A tyrosine, the only aromatic residue of the site, sits just past the end of a largely hydrophobic strand in the target, an AMIN-like domain-containing (lipo)protein from Corynebacterium. That strand and a neighbouring proline-rich loop form most of the surface facing a 76-residue minibinder. All structures and effects on binding described here are computed by a structure prediction model, and none is measured in a laboratory.

Target sequence: MIPIGMIVGNYDDYDQVTINFAGTNTPEWTAEYIDNPTQQGSGRPIKYDGDHALNLYIKNVAMPFEVGRDDPNLSPVPGIGSAVSEVRSGGTFEGQAQFVIGLKDSKHPYKVHTEQNPTRLIIDVQH

Starting binder: MTIYVIEYKRNGKRYTAIAASNSEEVKELLAKIEKAKAKLLKIEQYEAEDDEELRKEVEEAYKKAIKLLDEEEEEQ

In silico complex, binder last:
Amino acid sequence: MIPIGMIVGNYDDYDQVTINFAGTNTPEWTAEYIDNPTQQGSGRPIKYDGDHALNLYIKNVAMPFEVGRDDPNLSPVPGIGSAVSEVRSGGTFEGQAQFVIGLKDSKHPYKVHTEQNPTRLIIDVQH
Amino acid sequence: MTIYVIEYKRNGKRYTAIAASNSEEVKELLAKIEKAKAKLLKIEQYEAEDDEELRKEVEEAYKKAIKLLDEEEEEQ
């Protein structure tokens, strides 16, 4: 399973972040607010746009070279609603992908779930 | 190549604008959509295989979106 894209949606009551995957595995994830996120392994700071950062860690991710794919350039996606300021990849380290969701103003409540066909991880960030 | 697909709504109609791998094209589209007082609905980013024909198609779609947004601005 490998992340292949990111979507930011603007809804009436929430902003939605979607991480799309190639593959059929169900993502195993953890999420936590960490305002000073660092890259896995290197410990280098991850710069983001926002007042707070929601860190998303996704397990069971193959490195691009392990599945015969080019290294995907998951460029940051700007936020277009009142809660999410941006979404960016923190990279993949030892089978765990990291994403940083920058948030405006406060640590908004959020909910995370998964869907299939295609495999995706969905984060609803309340306004 | 990186592709951004932007959905927006103006006067009850939904539109799609496309930009490739160039943050300046995305910034320009977002700025023009806001200036046209349209509602941004969704931005999708994905990676596509770099191909000359695809680059030309995305460039044309980008230019069409810019032209449409410029015409909407003039009508305000």

The binder's third strand pairs with the target strand, with backbone hydrogen bonds from binder L41, I43 and Q45 to target N10, V8 and M6, respectively. On the binder's first strand, T2 and Y4 hydrogen-bond to the backbone of the target loop. Each round changes the current lead, the best design so far, beginning with this one.

In round 1, T2P/Y4H probably leaves the binder holding the target less tightly, going by the prediction. Binder T2 and Y4 lose their hydrogen bonds to the backbone of target N73 and P76, and their replacements only graze the loop. Proline cannot donate a hydrogen bond and histidine has a shorter reach than tyrosine, so either change could be responsible. Both are dropped.

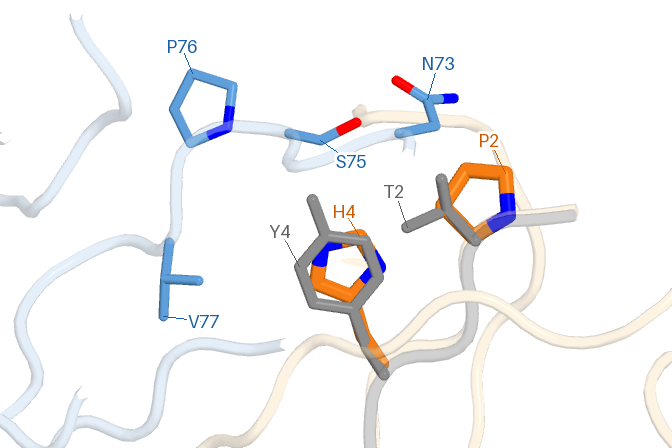
T2P/Y4H beside target N73, S75, P76 and V77, with old side chains in gray, new ones in orange and target residues in blue. Only one of the repeated predictions is pictured each time, with dashes for its possible hydrogen bonds; some don't hold up in repeat predictions, and the text doesn't count them.

By the model's reckoning, the Y46F/E47F variant of round 2 is about as good a binder as the current lead. Binder position 46 only brushes the target strand with either ring, and F47 rests against target P72 and N73 as the glutamate does. Extra hydrophobicity appears to buy nothing here, and the starting design stays.

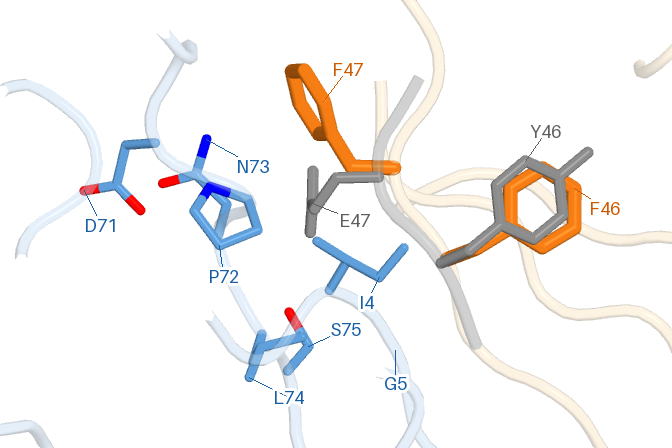
Y46F/E47F with target I4, G5 and the loop from D71 to S75.

L41I, applied in round 3, yields a binder predicted to be equivalent to the current lead, and is not kept. Binder position 41 bonds to target N10 through its backbone, which leucine and isoleucine offer alike.

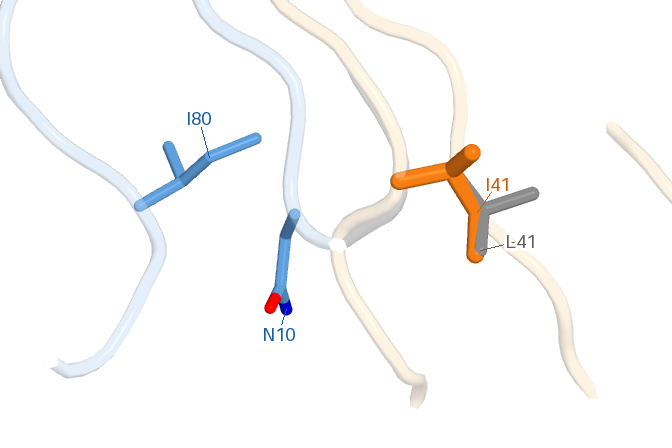
L41I next to target N10 and I80.

In round 4, E47Q is expected to leave binding about as tight as before. The glutamine still lies against target P72 and N73, and its amide can now donate hydrogen bonds to their backbone. Those bonds may do little more than replace bonds to water. The binder keeps E47.

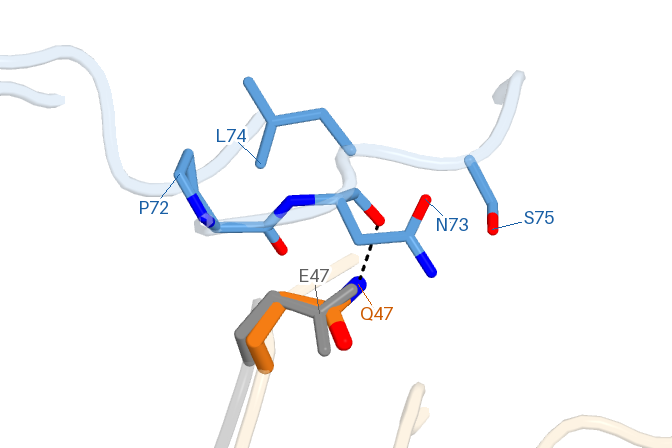
E47Q alongside target P72, N73, L74 and S75.

The model rates T2N, in round 5, a stronger binder than the current lead. Binder position 2 trades its hydrogen bond to the backbone of target N73 for one to S75, and settles against that serine. Binder Q45 also gains contact with S75 and a bond to its backbone. The longer reach of asparagine plausibly helps both strands engage the same part of the loop. T2N is carried forward.

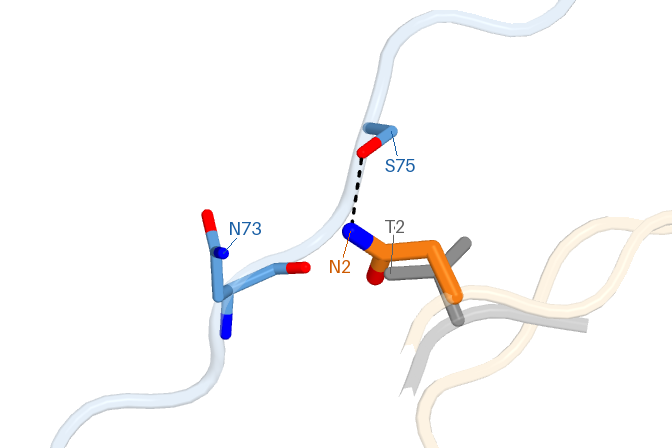
T2N near target N73 and S75.

N2T/Q45K, applied in round 6, yields a far looser binder in the prediction. The model cannot place this variant on the target with confidence, so its contacts cannot be interpreted. Since N2T only restores the starting residue, suspicion falls on the lysine, which would bring a charge to where binder Q45 lies against the hydrophobic target residues L74 and V77. The pair is discarded.

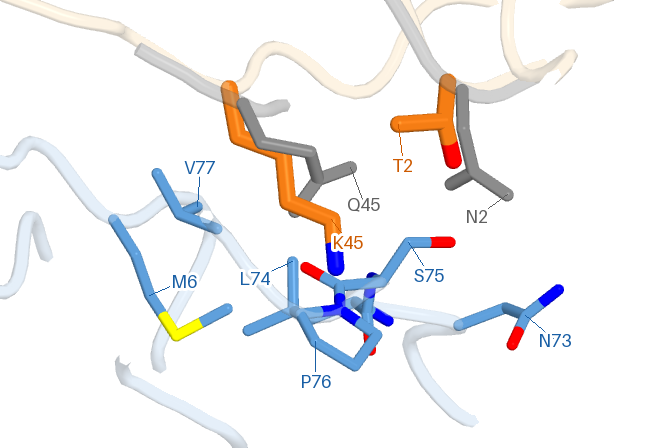
N2T/Q45K laid onto the earlier design's pose, with target M6 and the loop from N73 to V77.

Round 7's E47N probably leaves the modelled grip on the target just as tight. In the current lead, binder E47 only skims the target, whereas asparagine sits against target P72 and bonds to its backbone. As with glutamine, an added bond to this loop brings no clear benefit, and the change is set aside.

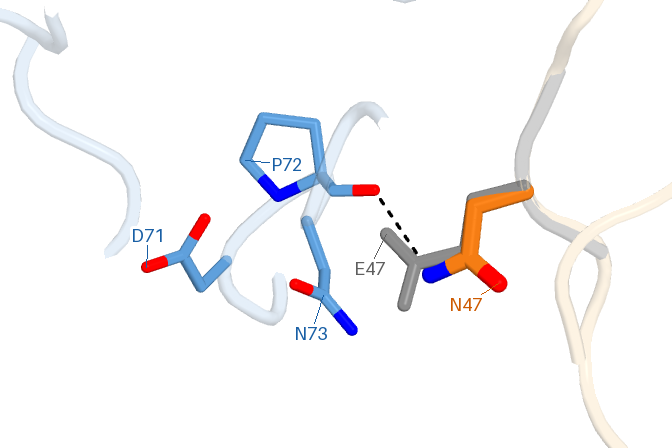
E47N beside target D71, P72 and N73.

As computed, the Y4L/Y46W variant of round 8 is a weaker binder than the current lead. Binder Y4 lies against target S75 and V77 and bonds to the P76 backbone, while leucine, shorter and without a hydroxyl, hardly reaches the loop. The bond from binder N2 to target S75 also disappears. W46 finds no stable contact, but Y46 has little to lose, making Y4L the likelier cause, though it is not tested alone. Neither is kept.

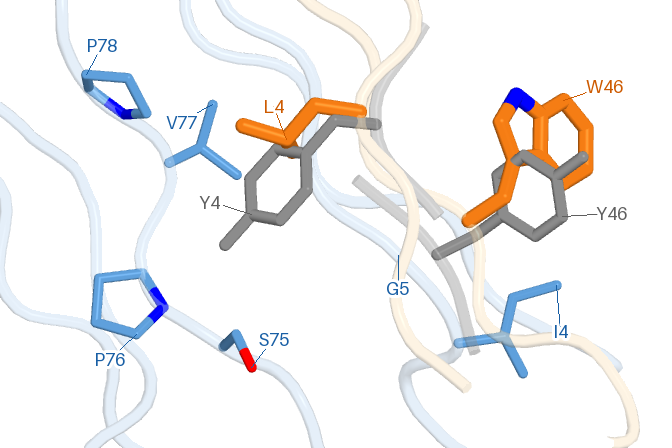
Y4L/Y46W with target I4, G5 and the loop from S75 to P78.

L41V/K42E/Q45V, applied in round 9, yields a binder predicted to be tighter. Binder V41 preserves the backbone bond to target N10. E42 stays against target I7, as the lysine does, and adds contact with G9 and a hydrogen bond to Y11. V45 gives up target L74 and S75 but fits against M6 and V77, with its backbone pairing intact, and binder N2 gains a bond to the S75 backbone. Valine favors strands and suits hydrophobic neighbours, while a carboxylate is a good partner for a tyrosine hydroxyl. Any of these could contribute, and all three changes enter the current lead.

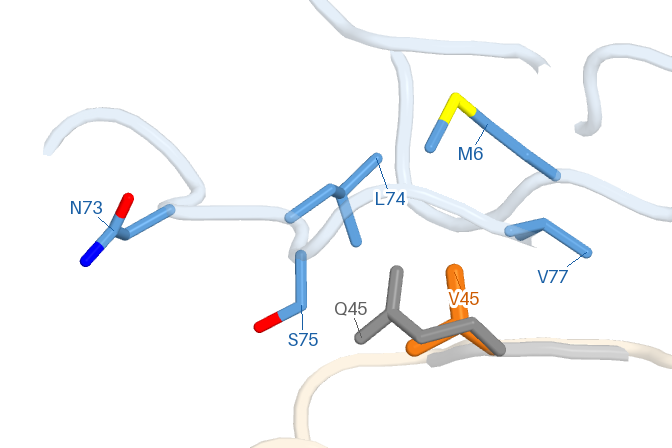
Q45V among target M6, N73, L74, S75 and V77.

In round 10, E34K is expected to leave the target bound about as tightly. This position on the binder's first helix has no lasting contact with the target under either charge, and E34 stays.

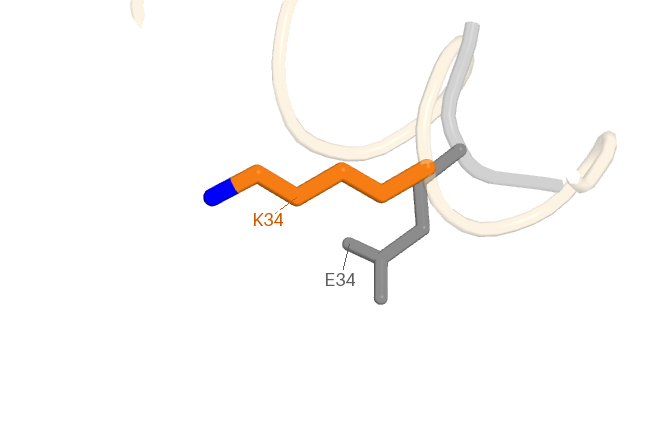
E34K, with no target residue close enough to draw.

By the model's reckoning, round 11's L40M/I43T variant is a much weaker binder than the current lead. Binder M40 retains the leucine's contacts with target N10 and I80. T43 still pairs with target V8 and touches I80, but loses V77. New hydrogen bonds, from T43 to the target P78 backbone and between the backbones of binder E47 and target I4, do not compensate. A smaller, polar residue in a hydrophobic patch is the likely problem, although the methionine may share the blame. Both changes are dropped.

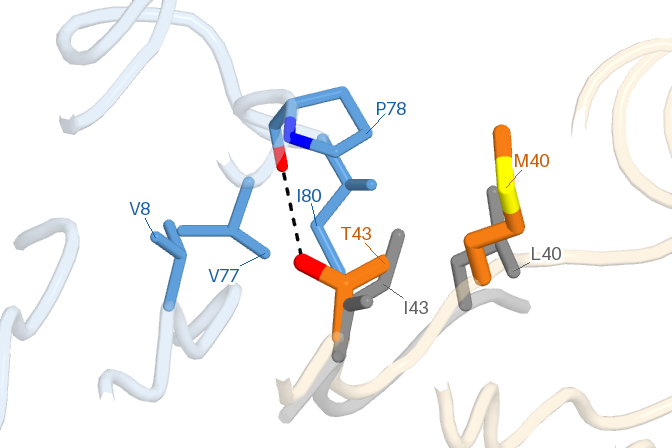
L40M/I43T with target V8, V77, P78 and I80.

E72M, applied in round 12, yields a tighter binder according to the model and is carried forward. The position lies on the binder's second helix, where neither residue keeps in touch with the target, so the contacts do not explain the gain.

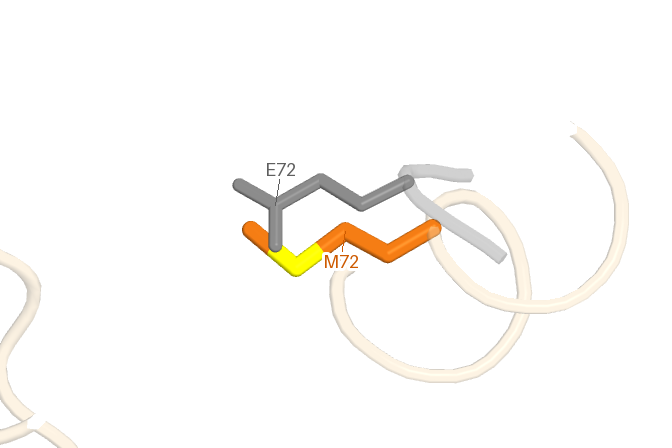
E72M on the binder, with no target residue within drawing range.

In round 13, E42K/E44I probably loosens binding, as modelled. Both binder positions stay against target I7, but K42 lacks the hydrogen bond to target Y11, and binder L40 loses its backbone bond to target N10. This fits a useful role for the glutamate at 42, though the effect of I44 cannot be separated out. The current lead keeps both glutamates.

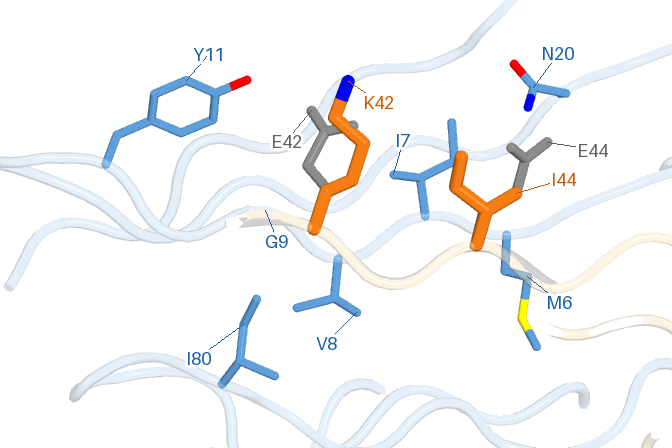
E42K/E44I with target M6 to G9, Y11, N20 and I80.

The V26L/E47N variant of round 14 is computed to be a stronger binder than the current lead. On the binder's first helix, L26 reaches target P78, which the shorter valine does not. N47 replaces a salt bridge to target R69 with a hydrogen bond, rests on P72 and pairs with the I4 backbone, extending the strand pairing. Elsewhere, binder Y4 shifts from target S75 to V77, and the bonds from binder N2 to the S75 backbone and from binder L40 to N10 are lost. The neutral result for E47N in round 7 hints that the leucine matters, but that comes from a different lead, so the credit stays with the pair. Both are kept.

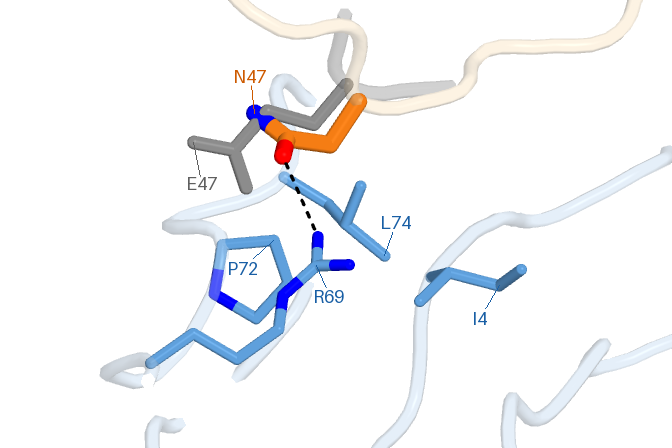
E47N among target I4, R69, P72 and L74.

E34K, applied to this newer binder in round 15, yields a predicted equal of the current lead. The position again makes no stable contact with the target, and the change is not adopted.

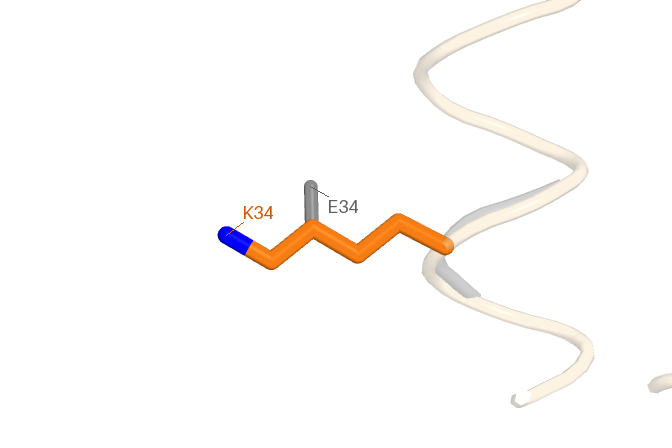
E34K on the binder, too far from the target for any of its residues to appear.

Round 16's L68E is expected to leave binding about where it is. Neither leucine nor glutamate engages the target from this spot on the binder's second helix, which may be why the charge is tolerated. L68 stays.

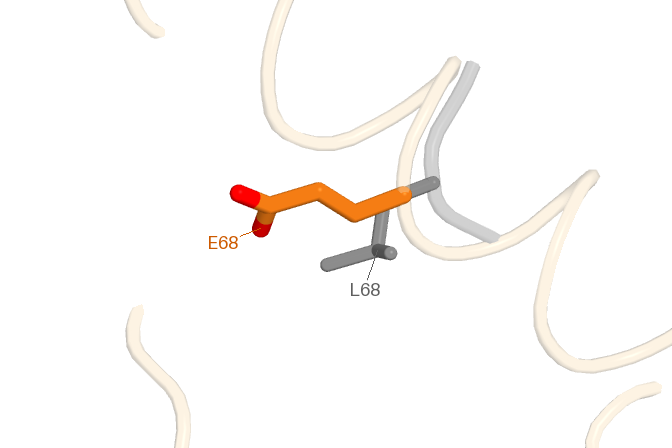
L68E, with no target residue near enough to show.

In the model's estimate, the E25K/E34K/L40K variant of round 17 is a weaker binder than the current lead. Binder positions 25 and 34 have no lasting target contact before or after. Position 40 leaves target I80 to lie against Y11, and binder N47 loses its backbone pairing with target I4. Binder L30 and V41 pick up contact with I80, apparently without replacing what the leucine provides. None of the changes is kept.

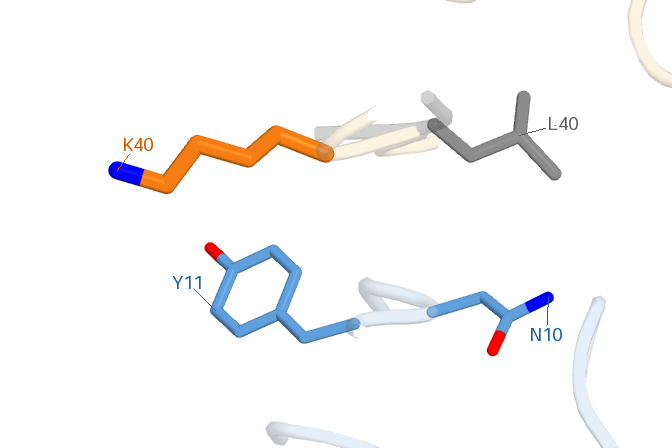
L40K beside target N10 and Y11, with the old binder laid onto the new pose.

L40K, applied alone in round 18, yields a binder predicted to be far looser, and is discarded. The lysine gives up target I80 and only brushes N10, Y11 and D12. Binder E42 loses contact with target I7, and the pairing of binder N47 with target I4 is lost again. This isolates position 40 and suggests that leucine against I80 helps seat the whole strand. The contacts do not settle why the loss is milder alongside E25K/E34K.

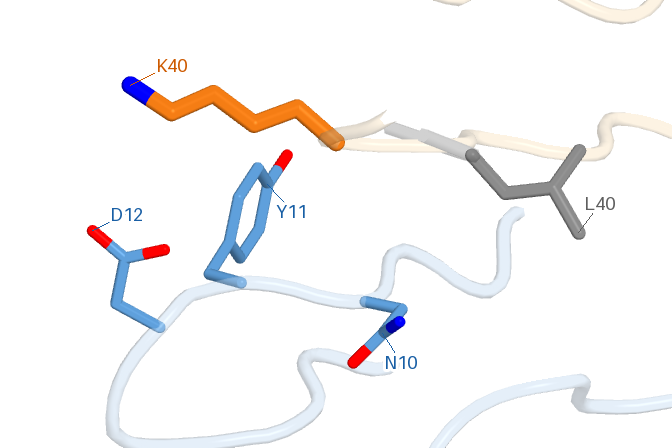
L40K near target N10, Y11 and D12, with the old binder laid onto the new pose.

The best design overall is the lead from round 14, carrying T2N/V26L/L41V/K42E/Q45V/E47N/E72M. It is predicted to bind far better than the starting design, and its interface is modelled with confidence.

Final binder: MNIYVIEYKRNGKRYTAIAASNSEELKELLAKIEKAKAKLVEIEVYNAEDDEELRKEVEEAYKKAIKLLDEMEEEQ

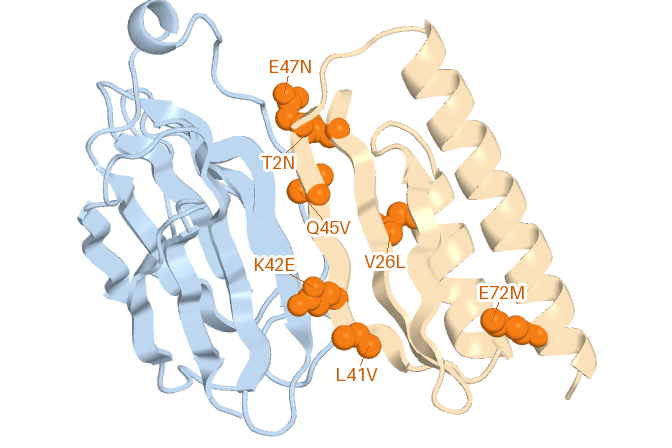
The whole final complex, with the target in pale blue, the binder in pale orange and side chains that differ from the start as orange spheres.

Against this target, the predictions favor a binder strand whose positions 41, 43, 45 and 47 pair with the backbone of target N10, V8, M6 and I4. They favor aliphatic side chains on the hydrophobic surface beside it: binder L40 on target I80, I43 on V77 and I80, V45 on M6 and V77, and the helix residue L26 on P78. Around that core, the preferred binder residues can form hydrogen bonds, with asparagine at 2 and tyrosine at 4 reaching the target loop, and glutamate at 42 reaching target Y11. The preferences at binder positions 2 and 40 rest on single changes, as does the unexplained benefit of M72, while the others are inferred from combinations.

The predictions argue against lysine at binder position 40 and, less directly, against lysine at 42 or 45, threonine at 43, proline at 2 and shorter replacements for Y4. Binder positions 41 and 47 accept several side chains, and 34 and 68 tolerate a change of charge. An added hydrogen bond does not by itself promise tighter predicted binding, especially when it comes at the cost of hydrophobic contact.